The starting design is an antibody Fv that sits across the strands, loops and helices of its target, a DUF4440 domain-containing protein from Actinomycetota. Structures and binding effects alike are predictions, not measurements.

Starting design: VH: QVQLVQSGAEVKKPGASVKVSCKASGYNFEDSIINWVRQATGQGLEWMGWIYPEFGFTGYAQKFQGRVTMTRNTSISTAYMELSSLRSEDTAVYYCARNDILGGPDYFDYWGQGTTVTVSS VL: QSVLTQPPSVSAAPGQKVTISCSGSSSVLEVLDVSWYQQLPGTAPKLLIYDDDKRPSGIPDRFSGSKSGTSATLGITGLQTGDEADYYCGTLIWLNWFEVVFGGGTKLTVL

Target: MTTAAQNQEIAAIEAVIADAQTLQLDVDGYTGLLDEDVSVINFFGRRVRGRDNLRTIMREAMASPLADVRTTHEVVDVRLVRPDVALVAVVKHVFDEREGADPLHADRGMMTFVLLKEQGRWLISSAQTTPIKAS

Here is the predicted structure of the unmutated complex.
């Protein structure tokens, strides 16, 4: 793979991670970034397996006050470990935007994303978050 | 021999605040989430929110956002729930309940004995 | 607005069996675990069933749980007068944080 081709793949991968932030309240848009057999593990070690299962959980969460809990993604590192496999390290910031919440309080987590290239598209196949303790 | 022991009954006037404590023993306090649940006489269970003692993370039910604050003191294994701007409809029994996060269980395995809060003019 | 719906009351004679239903939105209970709690008069709730169908130590096997489609069910066989209580189902809806949902409760009367 040429350096120009590698840079194009990295840009495409970063766009998927940026879209995951942008589409976090759009259930169909967000789940469209995932492969069918995705695995997602949150701050509390809760695991969801499968895009359809995650879609169901996200619809219920968006009908609850969880719709006002927002996250941002700070990409730390992108590694093309194979032409069709990428590992992405992300610092996640979790903000409580609900009325009465402390707007300066943001929980942090370190994320690993695994992306697979399928039929010309990078899809999230695994996402896991580990809480970051305040130093 | 997990135990959750709550502070005693409170009588308050409308507009005041109440702070209920929940002292945990028999496990590592930081390894579990404490939830607060209330119940008015003859009514069902109403979840109020949670605190994750290790990180100080909290999440509040929308109904109580802006009026409830959940805190903890890890050195004495105690969680607290403070409800402000009390109204007569806040008269209830307030429970703390443990959610063990290890292994991902989605249930409350131990409950405190309850704290009766009465709000009357 | 996730809601768990329970019948407000059920009744049966001693020795009989009863079931208590807990209905969610169409598919949510297929992916979320259900727990059941018994609240005897004047006491705190007690965990009765977890992970849909498991009993904690000390809960007799005449209490059972099951889940199918959009509905969870608590079964009580060999009904005793001491089973007269309020029964609640519950689940957690979670993403980055979580919300707890309880059913409205079912009052069991043993006639």
């Amino acid at each position: 793979m040429t350096t120009a081709a590698q840079n194009q793949e990295i840009a495409a991968i970063e766009a998927v991670i940026a879209d995951a932030q942008t589409l976090q309240l759009d259930v169909d848009g967000y789940t469209g970034l995932l492969d069918e057999d995705v695995s997602v593990i949150n701050f509390f070690g809760r695991r969801v397996r499968g895009r359809d299962n995650l879609r169901t959980i996200m619809r219920e969460a968006m009908a609850s006050p969880l719709a006002d809990v927002r996250t941002t993604h700070e990409v730390v590192d992108v590694r093309l470990v194979r032409p069709d496999v990428a590992l992405v390290a992300v610092v996640k910031h979790v903000f409580d935007e609900r009325e009465g919440a402390d707007p300066l309080h943001a929980d942090r987590g370190m994320m690993t994303f695994v992306l697979l290239k399928e039929q010309g598209r990078w899809l999230i196949s695994s996402a896991q978050t580990t809480p970051i303790k305040a130093s | 021999q997990v135990q959750l022991v709550q502070s005693g009954a409170e009588v308050k006037k409308p507009g005041a605040s109440v702070k209920v404590s929940c002292k945990a023993s028999g496990y590592n306090f930081e390894d579990s989430i404490i939830n607060w649940v209330r119940q008015a006489t003859g009514q069902g269970l109403e979840w109020m929110g949670w605190i994750y003692p290790e990180f100080g993370f909290t999440g509040y039910a929308q109904k109580f956002q802006g009026r409830v604050t959940m805190t903890r003191n890890t050195s004495i294994s105690t969680a607290y729930m403070e409800l402000s701007s009390l109204r007569s409809e806040d008269t209830a029994v307030y429970y703390c309940a443990r959610n063990d996060i290890l292994g991902g269980p989605d249930y409350f395995d131990y409950w405190g004995q309850g704290t009766t809060v009465t709000v009357s003019s | 607005q996730s809601v768990l719906t329970q019948p407000p009351s059920v009744s049966a004679a001693p020795g009989q069996k009863v079931t208590i239903s807990c209905s969610g939105s169409s598919s949510v209970l297929e992916v979320l675990d259900v727990s059941w709690y018994q609240q005897l008069p004047g006491t705190a709730p007690k965990l009765l069933i977890y992970d849909d169908d498991k009993r904690p130590s000390g809960i007799p096997d005449r209490f059972s749980g099951s889940k199918s489609g959009t509905s969870a069910t608590l079964g009580i066989t060999g009904l005793q007068t001491g089973d007269e209580a309020d029964y609640y189902c519950g689940t957690l809806i979670w993403l980055n944080w979580f919300e707890v949902v309880f059913g409205g409760g079912t009052k069991l009367t043993v006639l």

Numbering is sequential along each chain, and residues without a chain label belong to the target. Heavy-chain Ile33, Trp50 and Tyr52 and light-chain Phe98 surround the target's Phe44, while heavy-chain Asp106 forms a salt bridge with Arg46. CDR-L1 lies along the helix from Asn53 to Glu60, and CDR-L3 reaches the strands bearing Val69, Lys92 and Val94.

## Variant 1: light-chain 98

The change is light-chain phenylalanine 98 to tyrosine, on a ring that touches Phe44. My read is probably no real difference in predicted affinity, so the starting design remains the running best. Tyrosine still meets Phe44, and its hydroxyl apparently adds little.

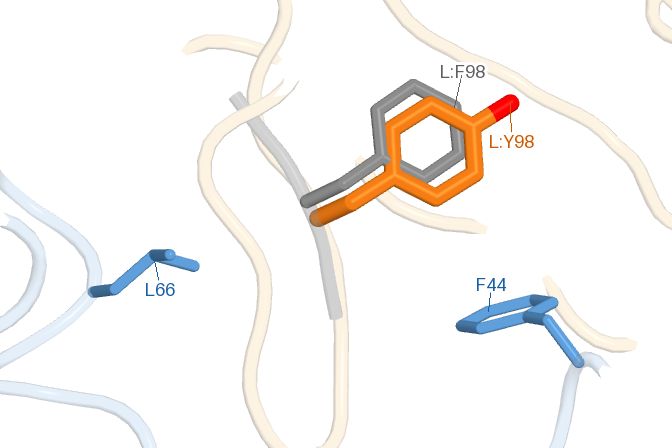
Light-chain phenylalanine 98 (gray) to tyrosine (orange), with target Phe44 and Leu66 (blue). The close-ups each come from a single predicted structure, whose polar contacts are dashed; the description keeps to bonds found in a majority of the models.

## Variant 2: heavy-chain 55, light-chain 28 and 94

This combines heavy-chain phenylalanine 55 to tyrosine (at Pro131 and Lys133), light-chain valine 28 to leucine (at Glu60) and light-chain tryptophan 94 to phenylalanine (at Arg46 and Val48). The variant is a stronger predicted binder and becomes the running best.

Those contacts persist, with the tyrosine adding Ile132 and the phenylalanine adding Ile57. Light-chain Ser27 gains a hydrogen bond to Glu60, while light-chain Gln1 loses its backbone bond to Ala63. Broader packing may help, but no single change can take the credit.

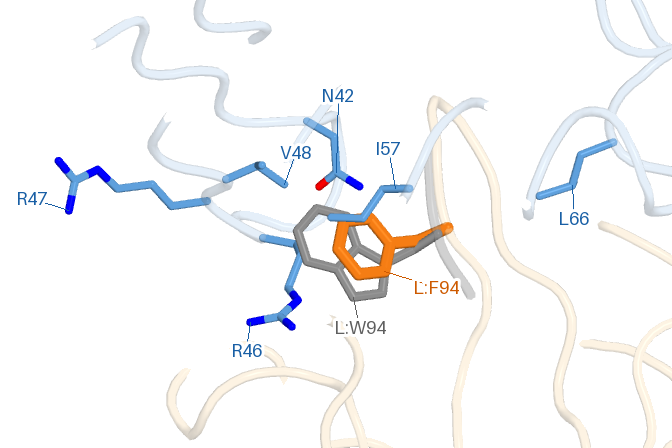
Light-chain tryptophan 94 to phenylalanine, with target Arg46, Val48 and Ile57.

## Variant 3: light-chain 96

Light-chain asparagine 96 to aspartate alters a residue that hydrogen-bonds to Lys92 and touches Val94. In a word, the prediction is better, and the change carries forward. Aspartate forms a salt bridge with Lys92 and touches Phe43, while light-chain Leu95 picks up Met58. Pairing the lysine with a negative charge, at almost unchanged size, probably explains the gain.

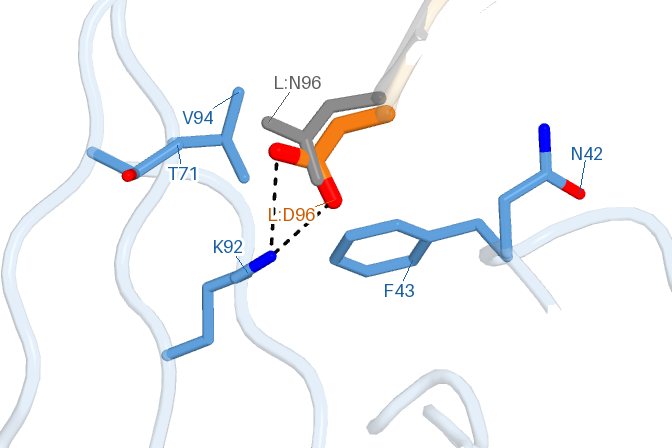
Light-chain asparagine 96 to aspartate, with target Phe43, Lys92 and Val94.

## Variant 4: light-chain 97

Light-chain tryptophan 97 to asparagine replaces an indole spanning Phe43, Phe44, Val69, Val94 and Asp107. Predicted binding is lower, so tryptophan stays. Asparagine reaches only Leu66 and Val69, and seems too small and polar for this largely hydrophobic patch.

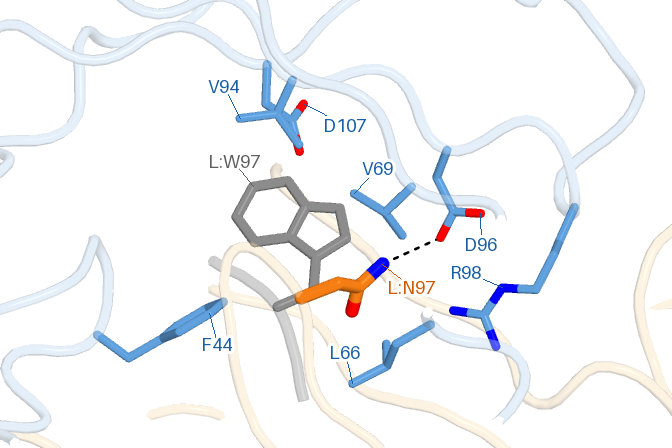
Light-chain tryptophan 97 to asparagine, with target Phe44, Leu66, Val69 and Val94.

## Variant 5: light-chain 31, 96 and 97

The light-chain changes are valine 31 to glycine (at Asn53, Thr56 and Ile57), aspartate 96 to asparagine (at Lys92) and tryptophan 97 to phenylalanine (in that hydrophobic patch). My read is probably a large loss in predicted affinity, and none is kept. Glycine only grazes the helix, the salt bridge becomes a hydrogen bond, and phenylalanine retains just Val69 and Val94. Each could contribute.

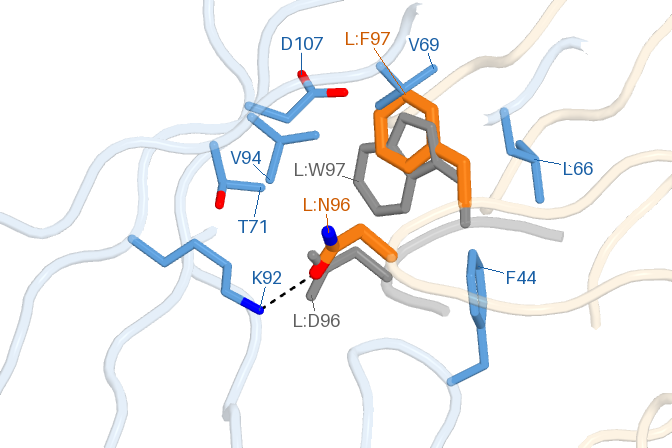
Light-chain tryptophan 97 to phenylalanine and aspartate 96 to asparagine, with target Val69, Lys92 and Val94.

## Variant 6: heavy-chain 105

Heavy-chain proline 105 to glycine removes a CDR-H3 ring resting against Arg46. The variant is predicted to bind much like the running best, which stands. Glycine scarcely reaches Arg46, but heavy-chain Ile101 now meets it and heavy-chain Leu102 meets Phe44, perhaps compensating.

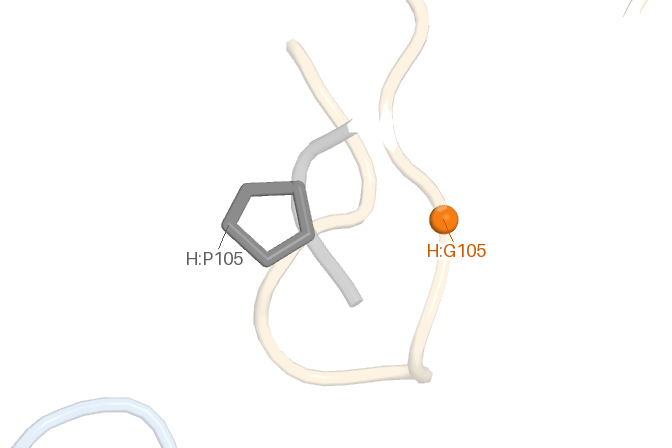
Heavy-chain proline 105 to glycine, with the old binder overlaid on the new pose and no target residue close enough to draw.

## Variant 7: light-chain 94

Light-chain phenylalanine 94 to tryptophan restores the original residue where phenylalanine touches Arg46, Val48 and Ile57. I'd sum up the prediction as neutral, and phenylalanine stays. Tryptophan keeps only Arg46, while light-chain Gln1 regains its bond to Ala63. This suggests that variant 2 owed more to its other changes.

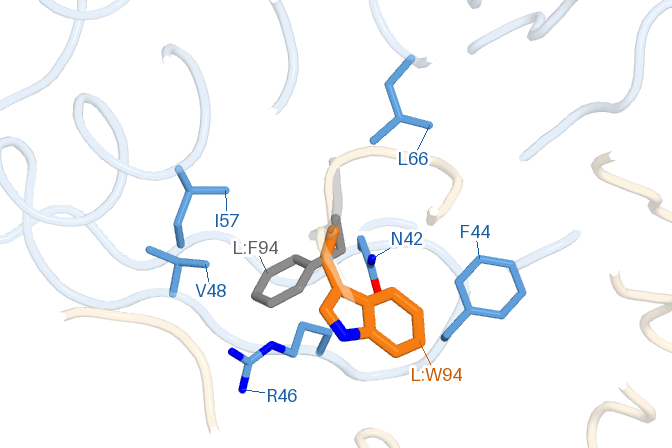
Light-chain phenylalanine 94 to tryptophan, with target Arg46, Val48 and Ile57.

## Variant 8: heavy-chain 33 and 105, light-chain 32

Heavy-chain isoleucine 33 to valine (at Phe44) comes with heavy-chain proline 105 to asparagine (at Arg46) and light-chain leucine 32 to lysine (at Ile57). Modelled binding is far lower, and the set is dropped. Valine still meets Phe44, but asparagine has no stable contact and lysine only brushes Ile57. A charge beside that nonpolar residue may be costly, though its effect isn't isolated.

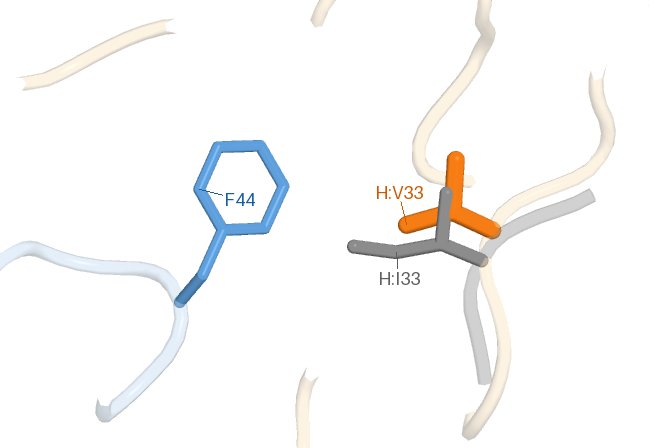
Heavy-chain isoleucine 33 to valine, with target Phe44.

## Variant 9: light-chain 97

Light-chain tryptophan 97 to phenylalanine now comes alone, in the patch around Phe44 and Val94. My read is probably a loss in computed affinity, so tryptophan remains. The smaller ring holds Val69 and Val94 but gives up Phe43, Phe44 and Asp107. Aromatic character seems insufficient without the indole's reach.

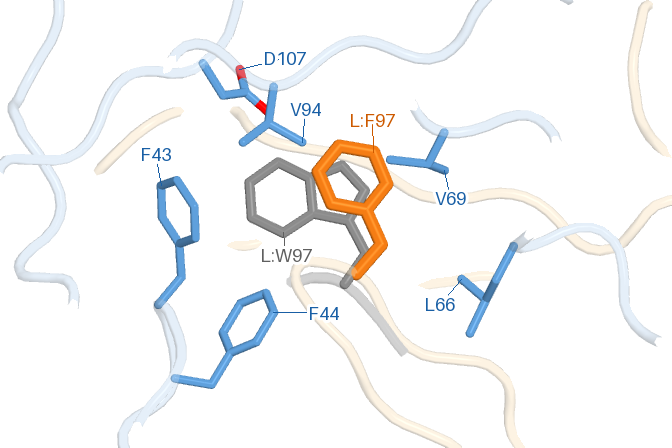
Light-chain tryptophan 97 to phenylalanine, with target Phe43, Phe44, Val69 and Val94.

## Variant 10: heavy-chain 55

Heavy-chain tyrosine 55 to glycine removes the ring lying along Pro131, Ile132 and Lys133. This is a far weaker predicted binder than the running best and is set aside. Glycine merely skims Ala134, and heavy-chain Phe57 loses Phe43 and Pro131. The ring probably both covers the target and braces its neighbour.

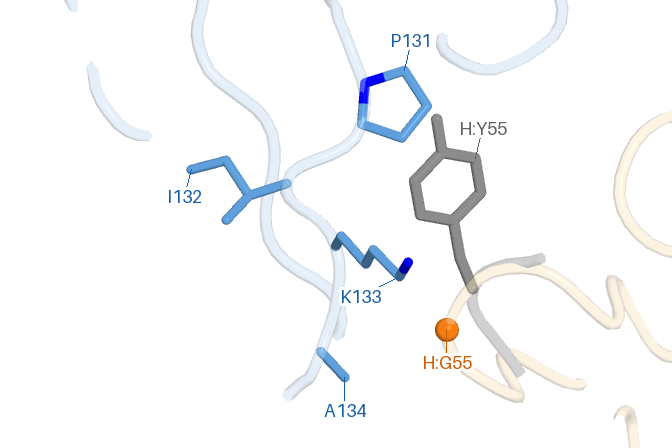
Heavy-chain tyrosine 55 to glycine, with target Pro131 through Ala134.

## Variant 11: heavy-chain 55, light-chain 94 and 98

Heavy-chain tyrosine 55 to valine (at Pro131 through Lys133) joins light-chain phenylalanine 94 to tyrosine (at Arg46, Val48 and Ile57) and light-chain phenylalanine 98 to leucine (at Phe44). In short, the prediction is much worse, and nothing carries forward. Valine loses Ile132 but gains a backbone hydrogen bond to Ala134, tyrosine keeps only Arg46, and leucine still meets Phe44. Thinner hydrophobic packing is a plausible shared cause.

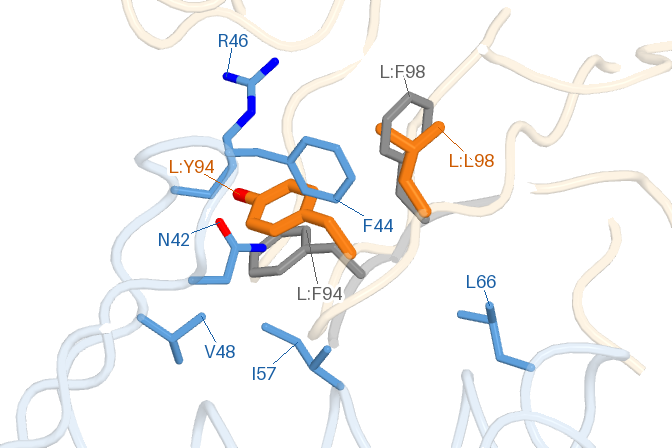
Light-chain phenylalanine 94 to tyrosine and phenylalanine 98 to leucine, with target Phe44, Arg46 and Ile57.

## Variant 12: heavy-chain 50 and 104, light-chain 98

Heavy-chain tryptophan 50 to leucine and light-chain phenylalanine 98 to leucine replace rings touching Phe44, while heavy-chain glycine 104 to tyrosine alters a position with no consistent contact. Expected binding is far lower, so the running best holds. Heavy-chain Leu50 hardly reaches Phe44, light-chain Leu98 keeps it, and the tyrosine finds Gly45. I suspect the aromatic enclosure of Phe44 has loosened.

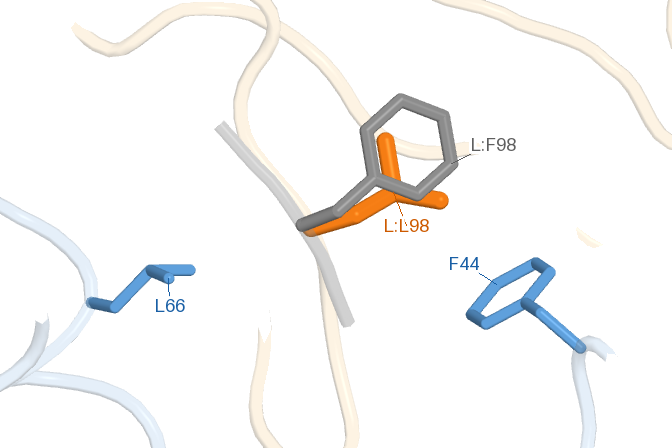
Light-chain phenylalanine 98 to leucine, with target Phe44 and Leu66.

## Variant 13: heavy-chain 57, light-chain 32 and 98

Here we have heavy-chain phenylalanine 57 to leucine (at Phe43, Asp107 and Pro131), light-chain leucine 32 to arginine (at Ile57) and light-chain phenylalanine 98 to leucine (at Phe44). I read this as probably a large loss in predicted affinity, and it isn't kept.

Of those contacts only Phe43 goes, but elsewhere packing against Val48, Glu60 and Pro65 thins. New heavy-chain backbone hydrogen bonds to Arg46 apparently don't compensate. Light-chain Leu98 is never tried alone, so its share is unclear.

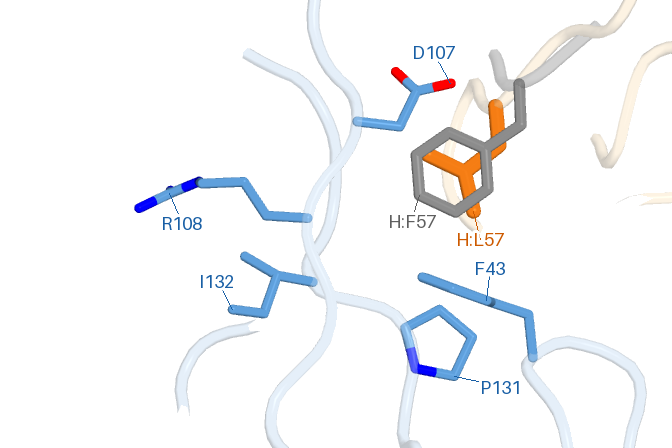
Heavy-chain phenylalanine 57 to leucine, with target Phe43, Asp107 and Pro131.

## Variant 14: light-chain 31

Light-chain valine 31 to aspartate puts a charge where valine meets Asn53, Thr56 and Ile57. The variant is a far weaker binder in the model, so valine stays. Aspartate retains only Thr56, and light-chain Phe94 loses Val48. A carboxylate probably suits this spot poorly, with nonpolar Ile57 and acidic Glu60 nearby.

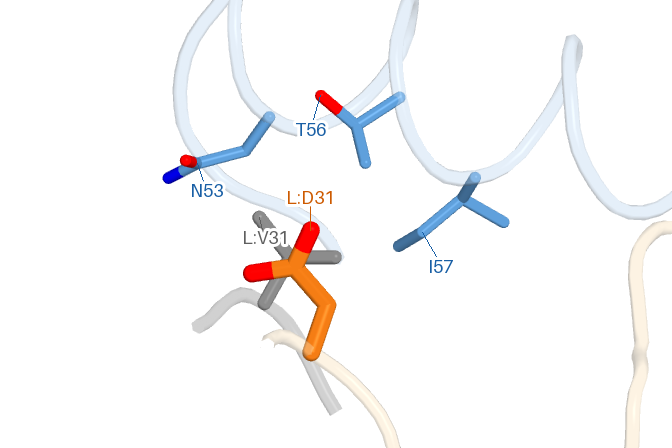
Light-chain valine 31 to aspartate, with target Asn53, Thr56 and Ile57.

## Variant 15: heavy-chain 52

Heavy-chain tyrosine 52 to isoleucine swaps a ring against Phe44 for a branched side chain. Summed up, the prediction is much worse, and tyrosine stays. Isoleucine still touches Phe44, so the contacts don't explain the drop; ring shape may matter.

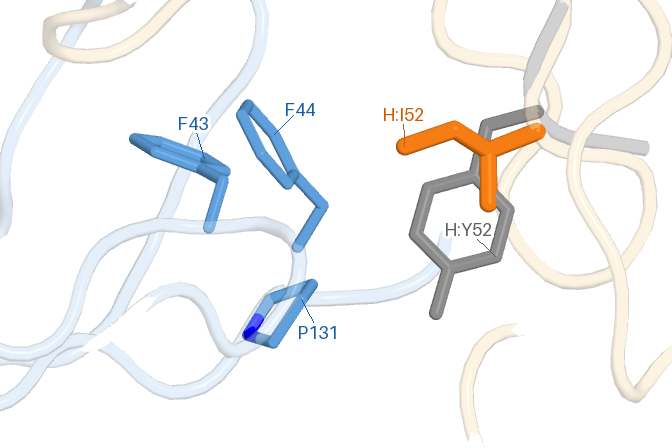
Heavy-chain tyrosine 52 to isoleucine, with target Phe43, Phe44 and Pro131.

## Variant 16: light-chain 97

Light-chain tryptophan 97 to alanine replaces the indole linking Phe43 and Phe44 to Val69 and Val94. Computed binding is far lower, and the change is dropped. Alanine makes only glancing contacts, and light-chain Leu95 loses Met58. New heavy-chain hydrogen bonds to the target's Arg98 and Glu99 seemingly cannot replace the hydrophobic bulk.

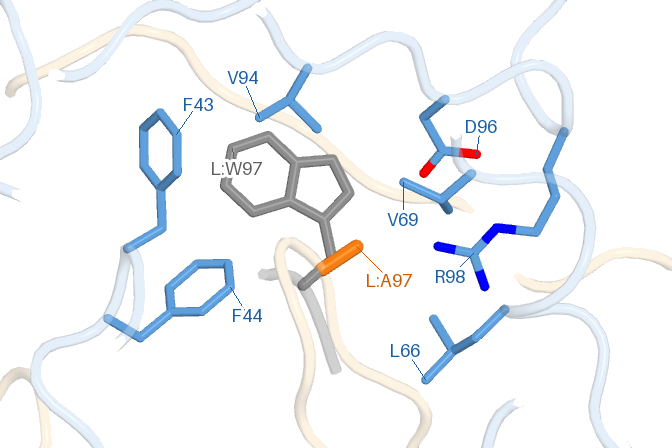
Light-chain tryptophan 97 to alanine, with target Phe43, Phe44, Val69 and Val94.

## Variant 17: heavy-chain 52, light-chain 94 and 98

Heavy-chain tyrosine 52 to tryptophan and light-chain phenylalanine 98 to isoleucine, both at Phe44, accompany light-chain phenylalanine 94 to methionine (at Arg46, Val48 and Ile57). My read is probably a loss in predicted affinity, leaving the running best unchanged. All the new side chains touch Phe44, and tryptophan adds Phe43 and Pro131, but methionine loses Val48 and Ile57. Removing the light-chain rings may outweigh the added contact.

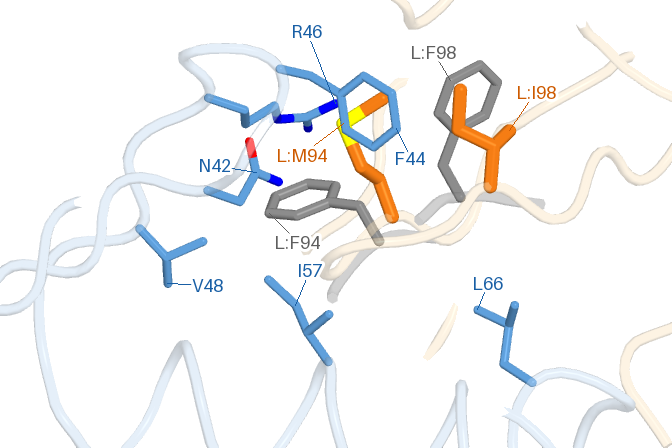
Light-chain phenylalanine 94 to methionine and phenylalanine 98 to isoleucine, with target Phe44, Arg46 and Ile57.

## What the predictions favor

The overall best is variant 3, with a confidently modelled interface and far better predicted binding than the start. It carries heavy-chain phenylalanine 55 to tyrosine and the light-chain changes valine 28 to leucine, tryptophan 94 to phenylalanine and asparagine 96 to aspartate.

Final design: VH: QVQLVQSGAEVKKPGASVKVSCKASGYNFEDSIINWVRQATGQGLEWMGWIYPEYGFTGYAQKFQGRVTMTRNTSISTAYMELSSLRSEDTAVYYCARNDILGGPDYFDYWGQGTTVTVSS VL: QSVLTQPPSVSAAPGQKVTISCSGSSSLLEVLDVSWYQQLPGTAPKLLIYDDDKRPSGIPDRFSGSKSGTSATLGITGLQTGDEADYYCGTLIFLDWFEVVFGGGTKLTVL

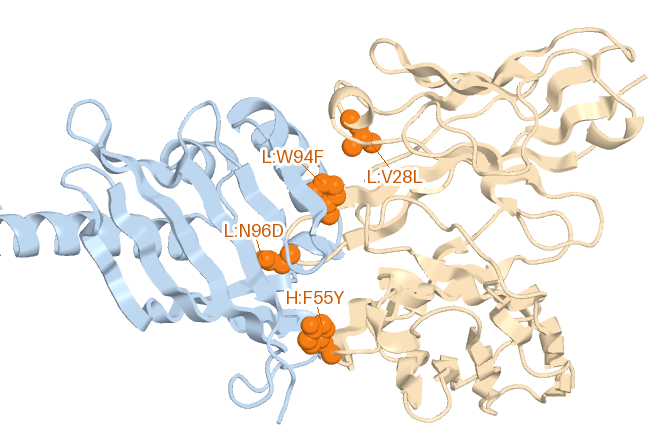
The final complex, with the target pale blue, the binder pale orange and side chains differing from the start as orange spheres.

The predictions favor broad aromatic packing with a well-placed charge. The clearest preferences are light-chain Trp97 across the hydrophobic patch, light-chain Asp96 opposite Lys92, nonpolar light-chain Val31 against the helix, heavy-chain Tyr52 beside Phe44, and a ring at heavy-chain 55 along Pro131 through Lys133. Heavy-chain Trp50 and Phe57 and light-chain Leu32 also look worth keeping, though that evidence comes from combined changes.

Light-chain 94 accepts phenylalanine or tryptophan, light-chain 98 phenylalanine or tyrosine, and heavy-chain 105 proline or glycine. The predictions argue against shrinking light-chain Trp97, trading interface rings for small or aliphatic side chains, and placing charges against Ile57.